# Substitutions in an antibody Fv against a bacterial monooxygenase

Target, a bacterial monooxygenase: MTTVLLQIDFPSQGPWKEEMSQAYAGLARQIADEPGLLWKIWTEDEAQGIAGGVYLFTDRTHAQDYLTRHEARLAGFGVTDIRARILDVNFPLSAQTQAPVR

Starting Fv, with heavy (HC) and light (LC) chains each numbered sequentially: VH: EVQLVQSGAEVKKPGESLKISCKGSGYIFSVYLIGWVRQMPGKGLEWMGIIILFNGDTRYSPSFQGQVTISADKSITTAYLQWSSLKASDTAMYYCARIAILDPEEFLHWGQGTLVTVSS VL: DIVMTQTPLSSPVTLGQPASISCRSSQSLDEKKLALLLYWLQQRPGQPPRLLIYEGSNRASGVPDRFSGSGAGTDFTLKISRVEAEDVGVYYCMQFFDLQLTFGGGTKVEIK

Predicted complex (target, then binder):
Amino acid sequence: MTTVLLQIDFPSQGPWKEEMSQAYAGLARQIADEPGLLWKIWTEDEAQGIAGGVYLFTDRTHAQDYLTRHEARLAGFGVTDIRARILDVNFPLSAQTQAPVR
Amino acid sequence: EVQLVQSGAEVKKPGESLKISCKGSGYIFSVYLIGWVRQMPGKGLEWMGIIILFNGDTRYSPSFQGQVTISADKSITTAYLQWSSLKASDTAMYYCARIAILDPEEFLHWGQGTLVTVSS
Amino acid sequence: DIVMTQTPLSSPVTLGQPASISCRSSQSLDEKKLALLLYWLQQRPGQPPRLLIYEGSNRASGVPDRFSGSGAGTDFTLKISRVEAEDVGVYYCMQFFDLQLTFGGGTKVEIK
Repeated sequence: MTTVLLQIDFPSQGPWKEEMSQAYAGLARQIADEPGLLWKIWTEDEAQGIAGGVYLFTDRTHAQDYLTRHEARLAGFGVTDIRARILDVNFPLSAQTQAPVR
Repeated sequence: EVQLVQSGAEVKKPGESLKISCKGSGYIFSVYLIGWVRQMPGKGLEWMGIIILFNGDTRYSPSFQGQVTISADKSITTAYLQWSSLKASDTAMYYCARIAILDPEEFLHWGQGTLVTVSS
Repeated sequence: DIVMTQTPLSSPVTLGQPASISCRSSQSLDEKKLALLLYWLQQRPGQPPRLLIYEGSNRASGVPDRFSGSGAGTDFTLKISRVEAEDVGVYYCMQFFDLQLTFGGGTKVEIK
């Protein structure tokens, strides 16, 4: 199994900052128990209207399974233009820059 | 602790206007969606539309577009459903429901309903 | 638009016996895992609806394990393994997609 990085972002009109934290607290608790997830960084850019996250998963299968489910949830709320990538991690280079890759 | 409290039952005549309310408490009102659902006597549930509270955008069911107005006042944590001219066929129970963004376990919480009776 | 058709309209059941409720969508929900946007609601007499099953098969908080949801494609099923008196009411399937809710017509469960 090879650790992978999942990047997701999508257009959003909010909520942002504290409101975002409160609106998604329940989702954050569920994601914390996601199979294969090591960590998630939640990302936002109110000025550009972009929300998303960067995730580290133990393997590509768990990352893909999560991505499929999360895209369905976003589609329920009418989100379009989801950008998503599952990427391998370059461990030697990431280690030199103190990345939390495990 | 999450509560949606709707305004009381209404008895109206055809042609009158009406605005009913749904007040949320026990959560951060502005970060959810509020939907409205009609249930005619002895009938099933019908979706009417929703309001996205943080930006005020509305989305109506095709069957209810132009028939009702959905709005909200975030300062008093209240959503509204409004008719400009009631018909006898508007006699029904009306529910509001809180819809949680991306939280499937807490996806729906319901108000107690508002009975609207329209008769001459 | 997706239409959800429920059968039967009424399901009288002997106390302690199983009940099975079908929901058929007018379009397949297999693509993009749209079946994850399928829900079941329970409405007891005189009460507002409540969420029973989310994402097709997961029980909401406080829902007994005698309730189970399953299905794929166009066909979805809610089962009650042993009906109790408190299970009397109307059950709805529902889909949430692109900010629109679609309800089935409802199935009344009652004790005979």

All structures and effects on binding were computed rather than measured.

## HC I101P and LC F97L

With HC I101P and LC F97L, predicted association with the target improved. In CDR-H3, proline kept isoleucine's contact with target Y24, lost that with F77, and may have stiffened the loop. In CDR-L3, leucine lay against target A75 as phenylalanine had. Neither substitution could be credited alone, and both entered the current lead.

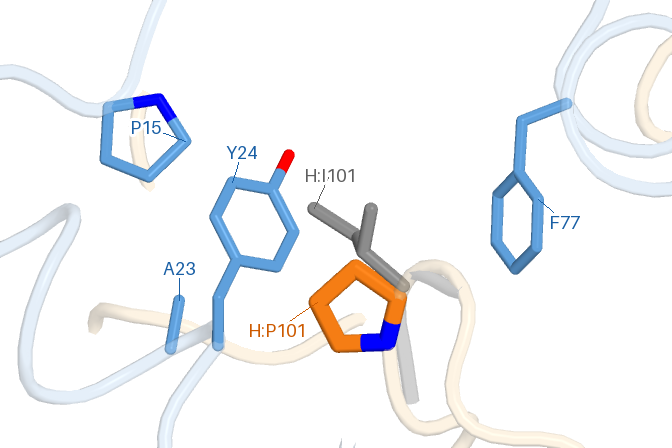
HC I101P (old side chain gray, new orange) with target P15, A23, Y24 and F77 (blue). Each close-up shows one of several predicted models, with close polar atoms joined by dashes; only those that persist from model to model count as bonds in the text.

## HC P101E and HC E105L

HC P101E and HC E105L, placed in the current lead, shifted modelled binding unfavorably. E101 added a hydrogen bond to target Y24 and reached F77, while L105 lost glutamate's contact with target Q30. Partly burying a charge among aromatic rings may have cost more than the bond returned.

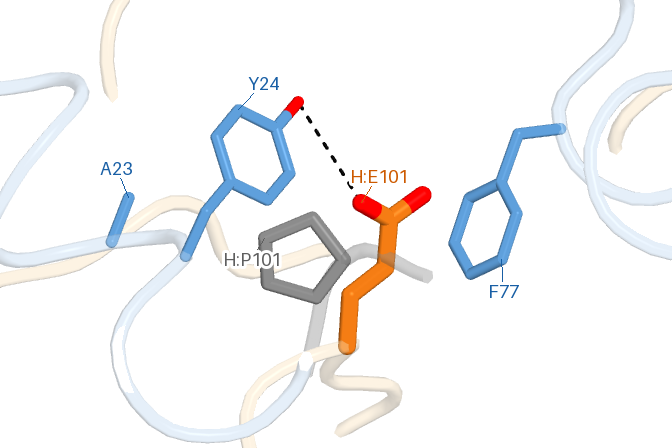
HC P101E with target A23, Y24 and F77.

## HC L33Y and LC L36Y

With HC L33Y and LC L36Y, predicted binding improved. In CDR-H1, Y33 retained leucine's contact with target F77. In CDR-L1, Y36 kept target R69 and A72 and added T68. The broader rings plausibly covered this helical surface better, and both were carried forward.

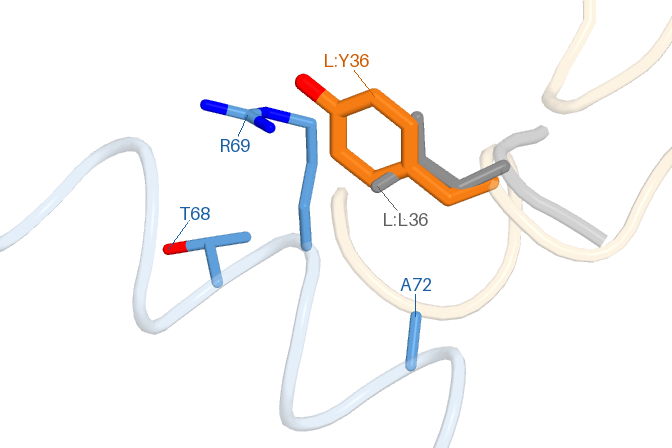
LC L36Y with target T68, R69 and A72.

## HC E105S and LC K33E

The mutant bearing HC E105S and LC K33E was predicted to perform like the current lead. Serine replaced packing against target Q30 with a hydrogen bond. LC E33 extended lysine's contact with target A72 to T68 and the similarly charged E71. Gains and repulsion may have cancelled, and neither substitution was kept.

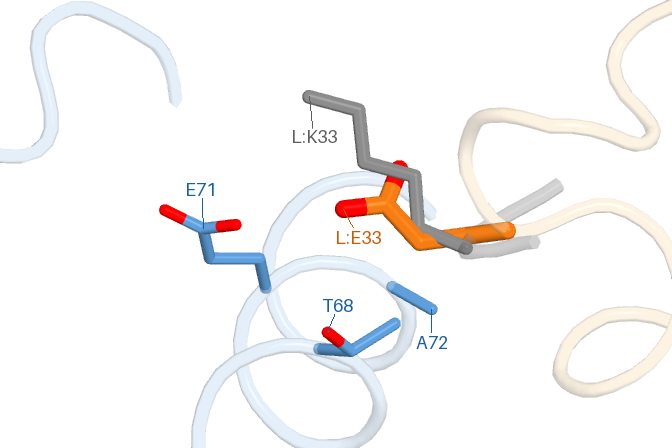
LC K33E with target T68, E71 and A72.

## LC E55R and LC L99W

LC E55R with LC L99W was computed to be strongly affinity-reducing. E55 in CDR-L2 had formed a salt bridge with target R73, while L99 had bonded to the backbone of target G76 and rested against F77. The mutant could not be placed reliably on the target, so charge repulsion and crowding remained conjectures.

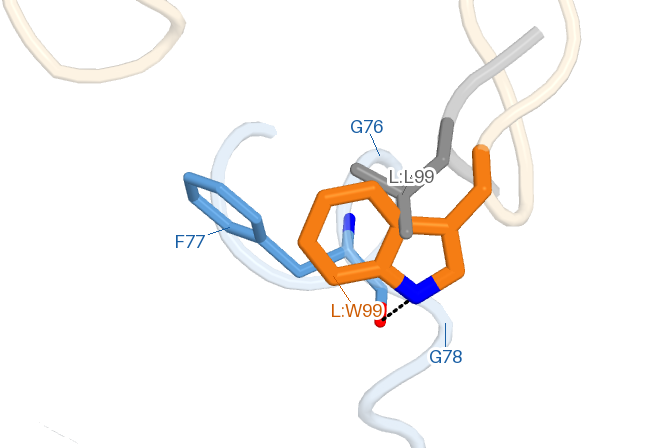
LC L99W with target G76, F77 and G78.

## HC N55D and LC F96N

For HC N55D with LC F96N, predicted binding went down. In CDR-H2, aspartate lost asparagine's hydrogen bond to target Q13. LC N96 only grazed target G76, whereas phenylalanine had covered G76 and F77. Either loss could have outweighed the packing gained elsewhere.

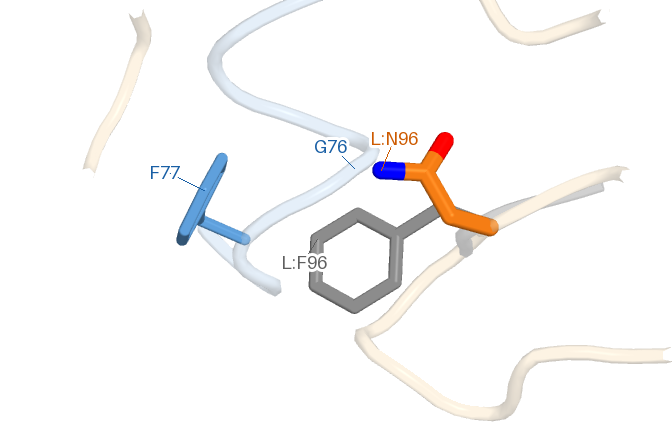
LC F96N with target G76 and F77.

## HC P101Y and LC F96N

With HC P101Y and LC F96N, modelled association deteriorated sharply. N96 again gave up phenylalanine's packing, and Y101 met target G76 and F77 instead of Y24. HC I99 lost target F77, and HC L102 exchanged target R73 and L74 for A23 and L27, suggesting that the bulky ring displaced CDR-H3.

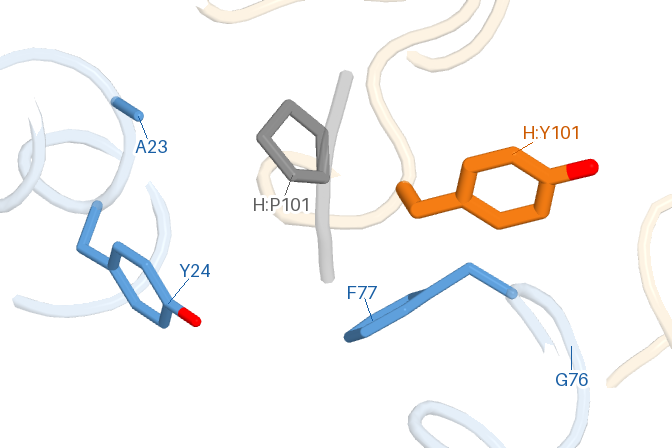
HC P101Y with target A23, Y24, G76 and F77.

## HC Y32L and LC F96H

Introducing HC Y32L and LC F96H shifted predicted binding very unfavorably. Leucine lost tyrosine's glancing contact with target Q22 and A23, and HC F54 parted from target Q13 and G14. Histidine hydrogen-bonded to the backbone of target G76 but, like asparagine, missed F77, which probably preferred a nonpolar partner.

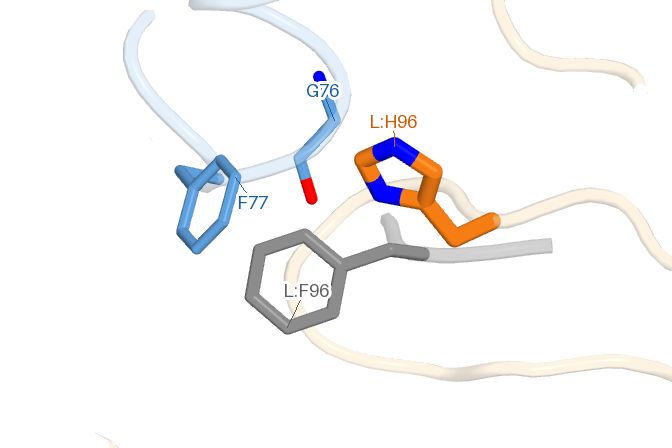
LC F96H with target G76 and F77.

## HC P101I and LC L97D

With HC P101I and LC L97D, computed binding weakened greatly. Isoleucine contacted target F77 instead of Y24, and HC D103 and E105 both lost target Q30. Aspartate merely brushed target A75 and G76, where leucine had packed against A75. A carboxylate probably suited this uncharged patch poorly, although its effect was not isolated.

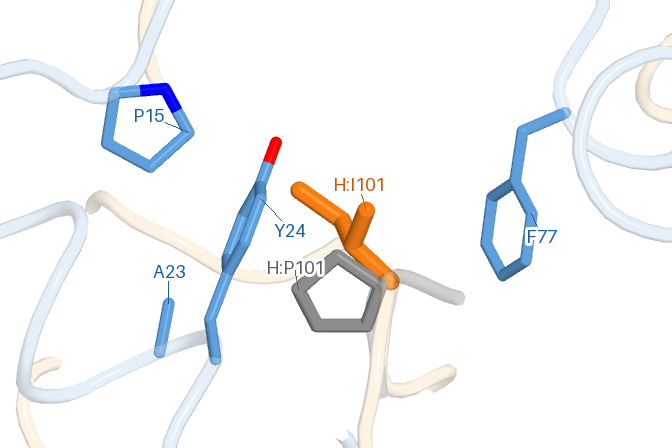
HC P101I with target P15, A23, Y24 and F77.

## HC D103R and LC D98E

The mutant bearing HC D103R and LC D98E fell far below the current lead in predicted binding. Arginine lost aspartate's hydrogen bond to target Q30 and approached the positively charged R29, suggesting repulsion. LC E98 preserved the backbone hydrogen bonds to target A75 and G76 and added contact with G78.

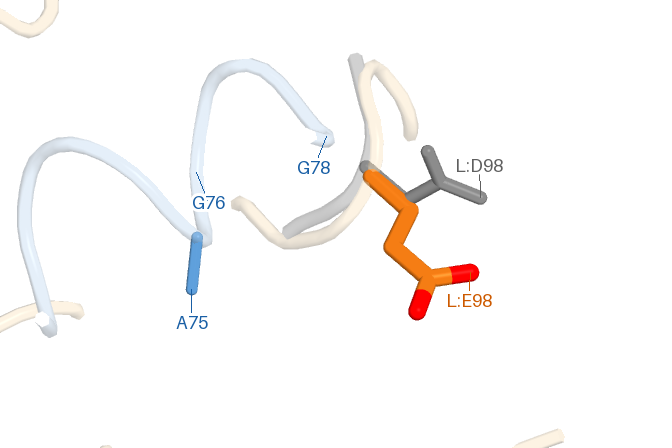
LC D98E with target A75, G76 and G78.

## HC D103R and LC D98S

HC D103R with LC D98S was predicted to reduce affinity severely. Serine also preserved the backbone bonds, while arginine touched target G26 and again lay near R29. Two large declines with different residues at LC 98 pointed toward the shared arginine, without proving it responsible.

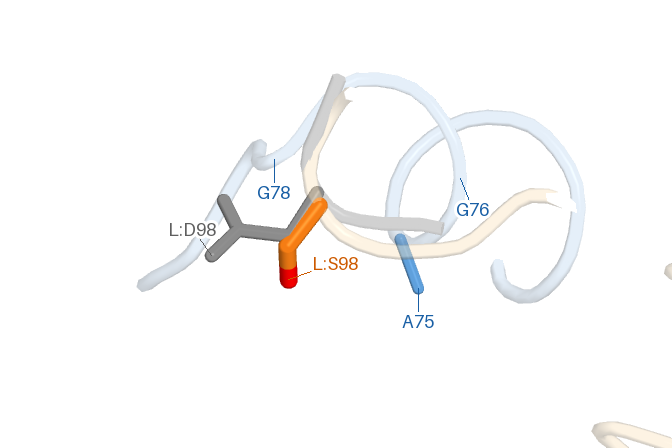
LC D98S with target A75, G76 and G78.

## HC I28F and HC P101A

For HC I28F with HC P101A, expected binding went down. In CDR-H1, phenylalanine kept target Q22 and added E19. Alanine only skimmed target Y24 and F77, and HC E105 lost target Q30. A methyl group may have been too small to replace proline against Y24.

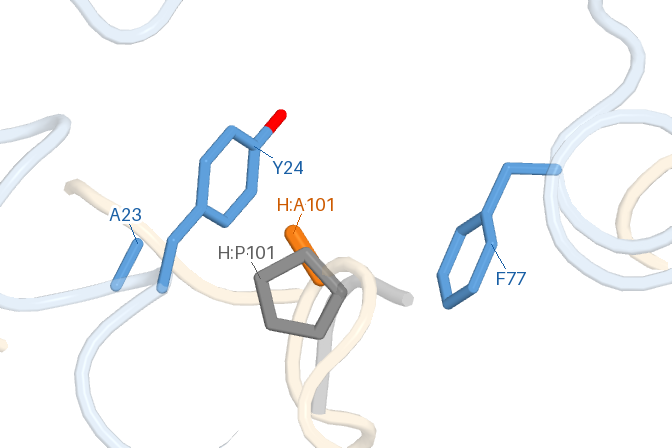
HC P101A with target A23, Y24 and F77.

## HC L102G and LC D98N

With HC L102G and LC D98N, predicted association improved. Glycine surrendered leucine's packing against target Y24, R73, L74 and F77, but formed a main-chain hydrogen bond with L27. LC N98 kept the backbone bonds to target A75 and G76.

Removing the side chain apparently let CDR-H3 resettle: HC P101 and F107 gained target F77, and HC P104 gained target L27. Meanwhile, HC D103 and E105 lost target Q30, and LC Y36 lost target T68. The substitutions were not tested separately, and both joined the current lead.

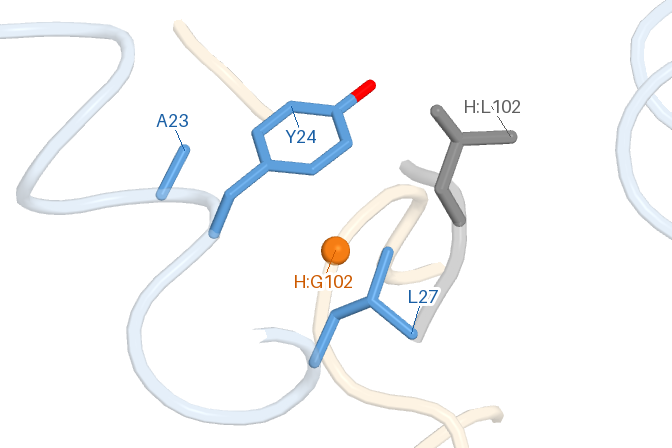
HC L102G with target A23, Y24 and L27, the old binder superimposed on the new pose.

## HC Y33W and LC L99Y

HC Y33W and LC L99Y, placed in the new lead, shifted modelled binding very unfavorably. Both positions retained target F77, and Y99 added a hydrogen bond to its backbone and contact with G78. However, HC V31, I99 and P101 lost target P15, F77 and Y24, respectively. The larger rings may have pushed these residues away.

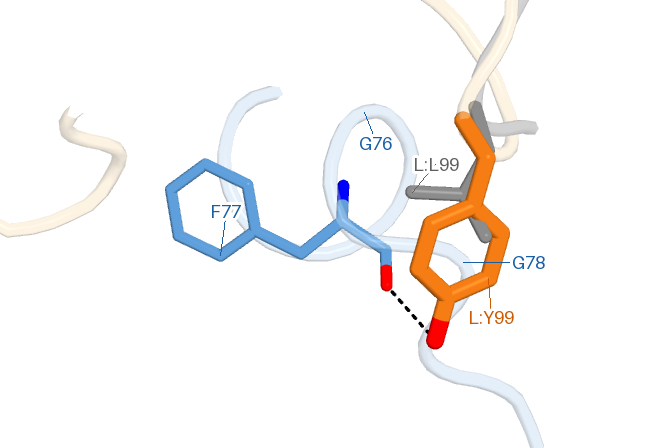
LC L99Y with target G76, F77 and G78.

## HC Y33F and LC L99Y

With HC Y33F and LC L99Y, predicted binding weakened. Both positions kept their contacts, but HC I99 and F107 lost target F77. Both mutants containing LC Y99 thus disturbed packing around F77, consistent with crowding, although the changes at HC 33 could also have contributed.

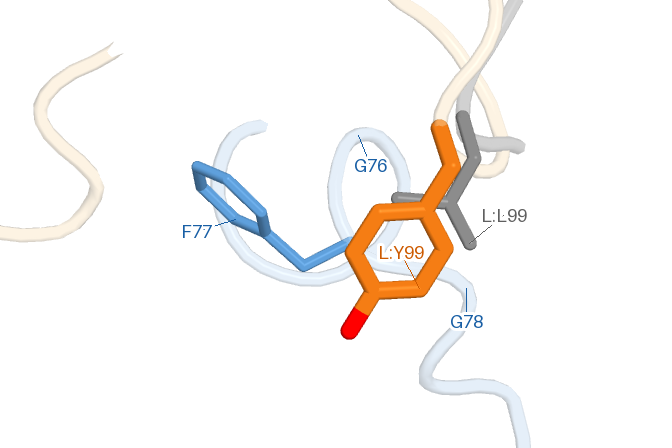
LC L99Y with target G76, F77 and G78.

## HC P101I and LC K33L

The mutant bearing HC P101I and LC K33L was predicted to perform like the current lead. Isoleucine matched proline's contacts with target Y24 and F77, suggesting that either fitted this loop. LC L33 kept target A72 and added T68, and HC S30 gained a hydrogen bond to target E19, without evident benefit. Neither substitution was retained.

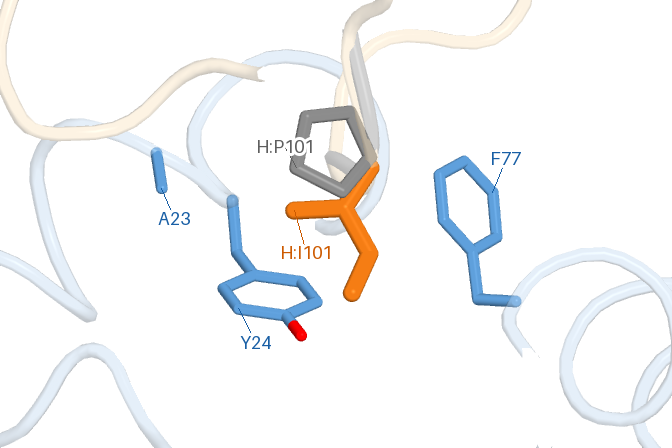
HC P101I with target A23, Y24 and F77.

## Final design and predicted preferences

The best design carried HC L33Y, I101P and L102G with LC L36Y, F97L and D98N. It was predicted to bind far better than the starting Fv, through a confidently modelled interface.

Final sequence: VH: EVQLVQSGAEVKKPGESLKISCKGSGYIFSVYYIGWVRQMPGKGLEWMGIIILFNGDTRYSPSFQGQVTISADKSITTAYLQWSSLKASDTAMYYCARIAPGDPEEFLHWGQGTLVTVSS VL: DIVMTQTPLSSPVTLGQPASISCRSSQSLDEKKLAYLLYWLQQRPGQPPRLLIYEGSNRASGVPDRFSGSGAGTDFTLKISRVEAEDVGVYYCMQFLNLQLTFGGGTKVEIK

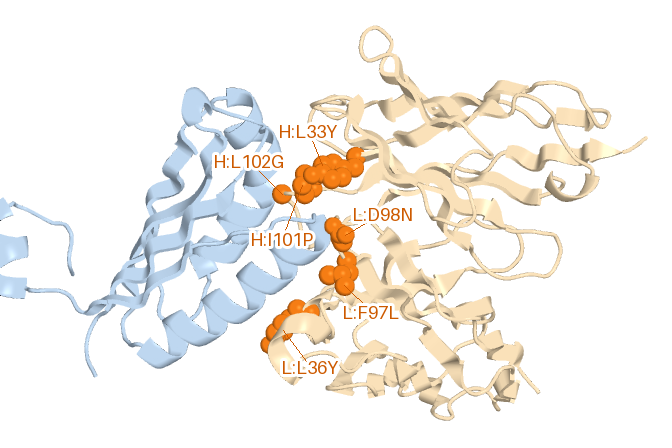
The final complex, with the target pale blue, the binder pale orange and substituted side chains as orange spheres.

The predictions favored enclosing target F77 with aromatic and aliphatic side chains: HC Y33, I99, P101 and F107, and LC F96 and L99. Beside target Y24 and L27, they favored proline or isoleucine at HC 101, followed by glycine. Along target R69 to A75, the preferred design placed an aromatic residue at LC 36, an acid at LC 55 opposite R73, and leucine at LC 97. Hydrogen bonds tied HC N55 to target Q13 and the LC 98–99 backbone to target A75 and G76, the latter persisting with every side chain tried at LC 98.

Although substitutions always came in pairs, the predictions argued against arginine at HC 103 or LC 55, polar replacements at LC 96 and 97, large rings at LC 99, and charged, very small or aromatic residues at HC 101.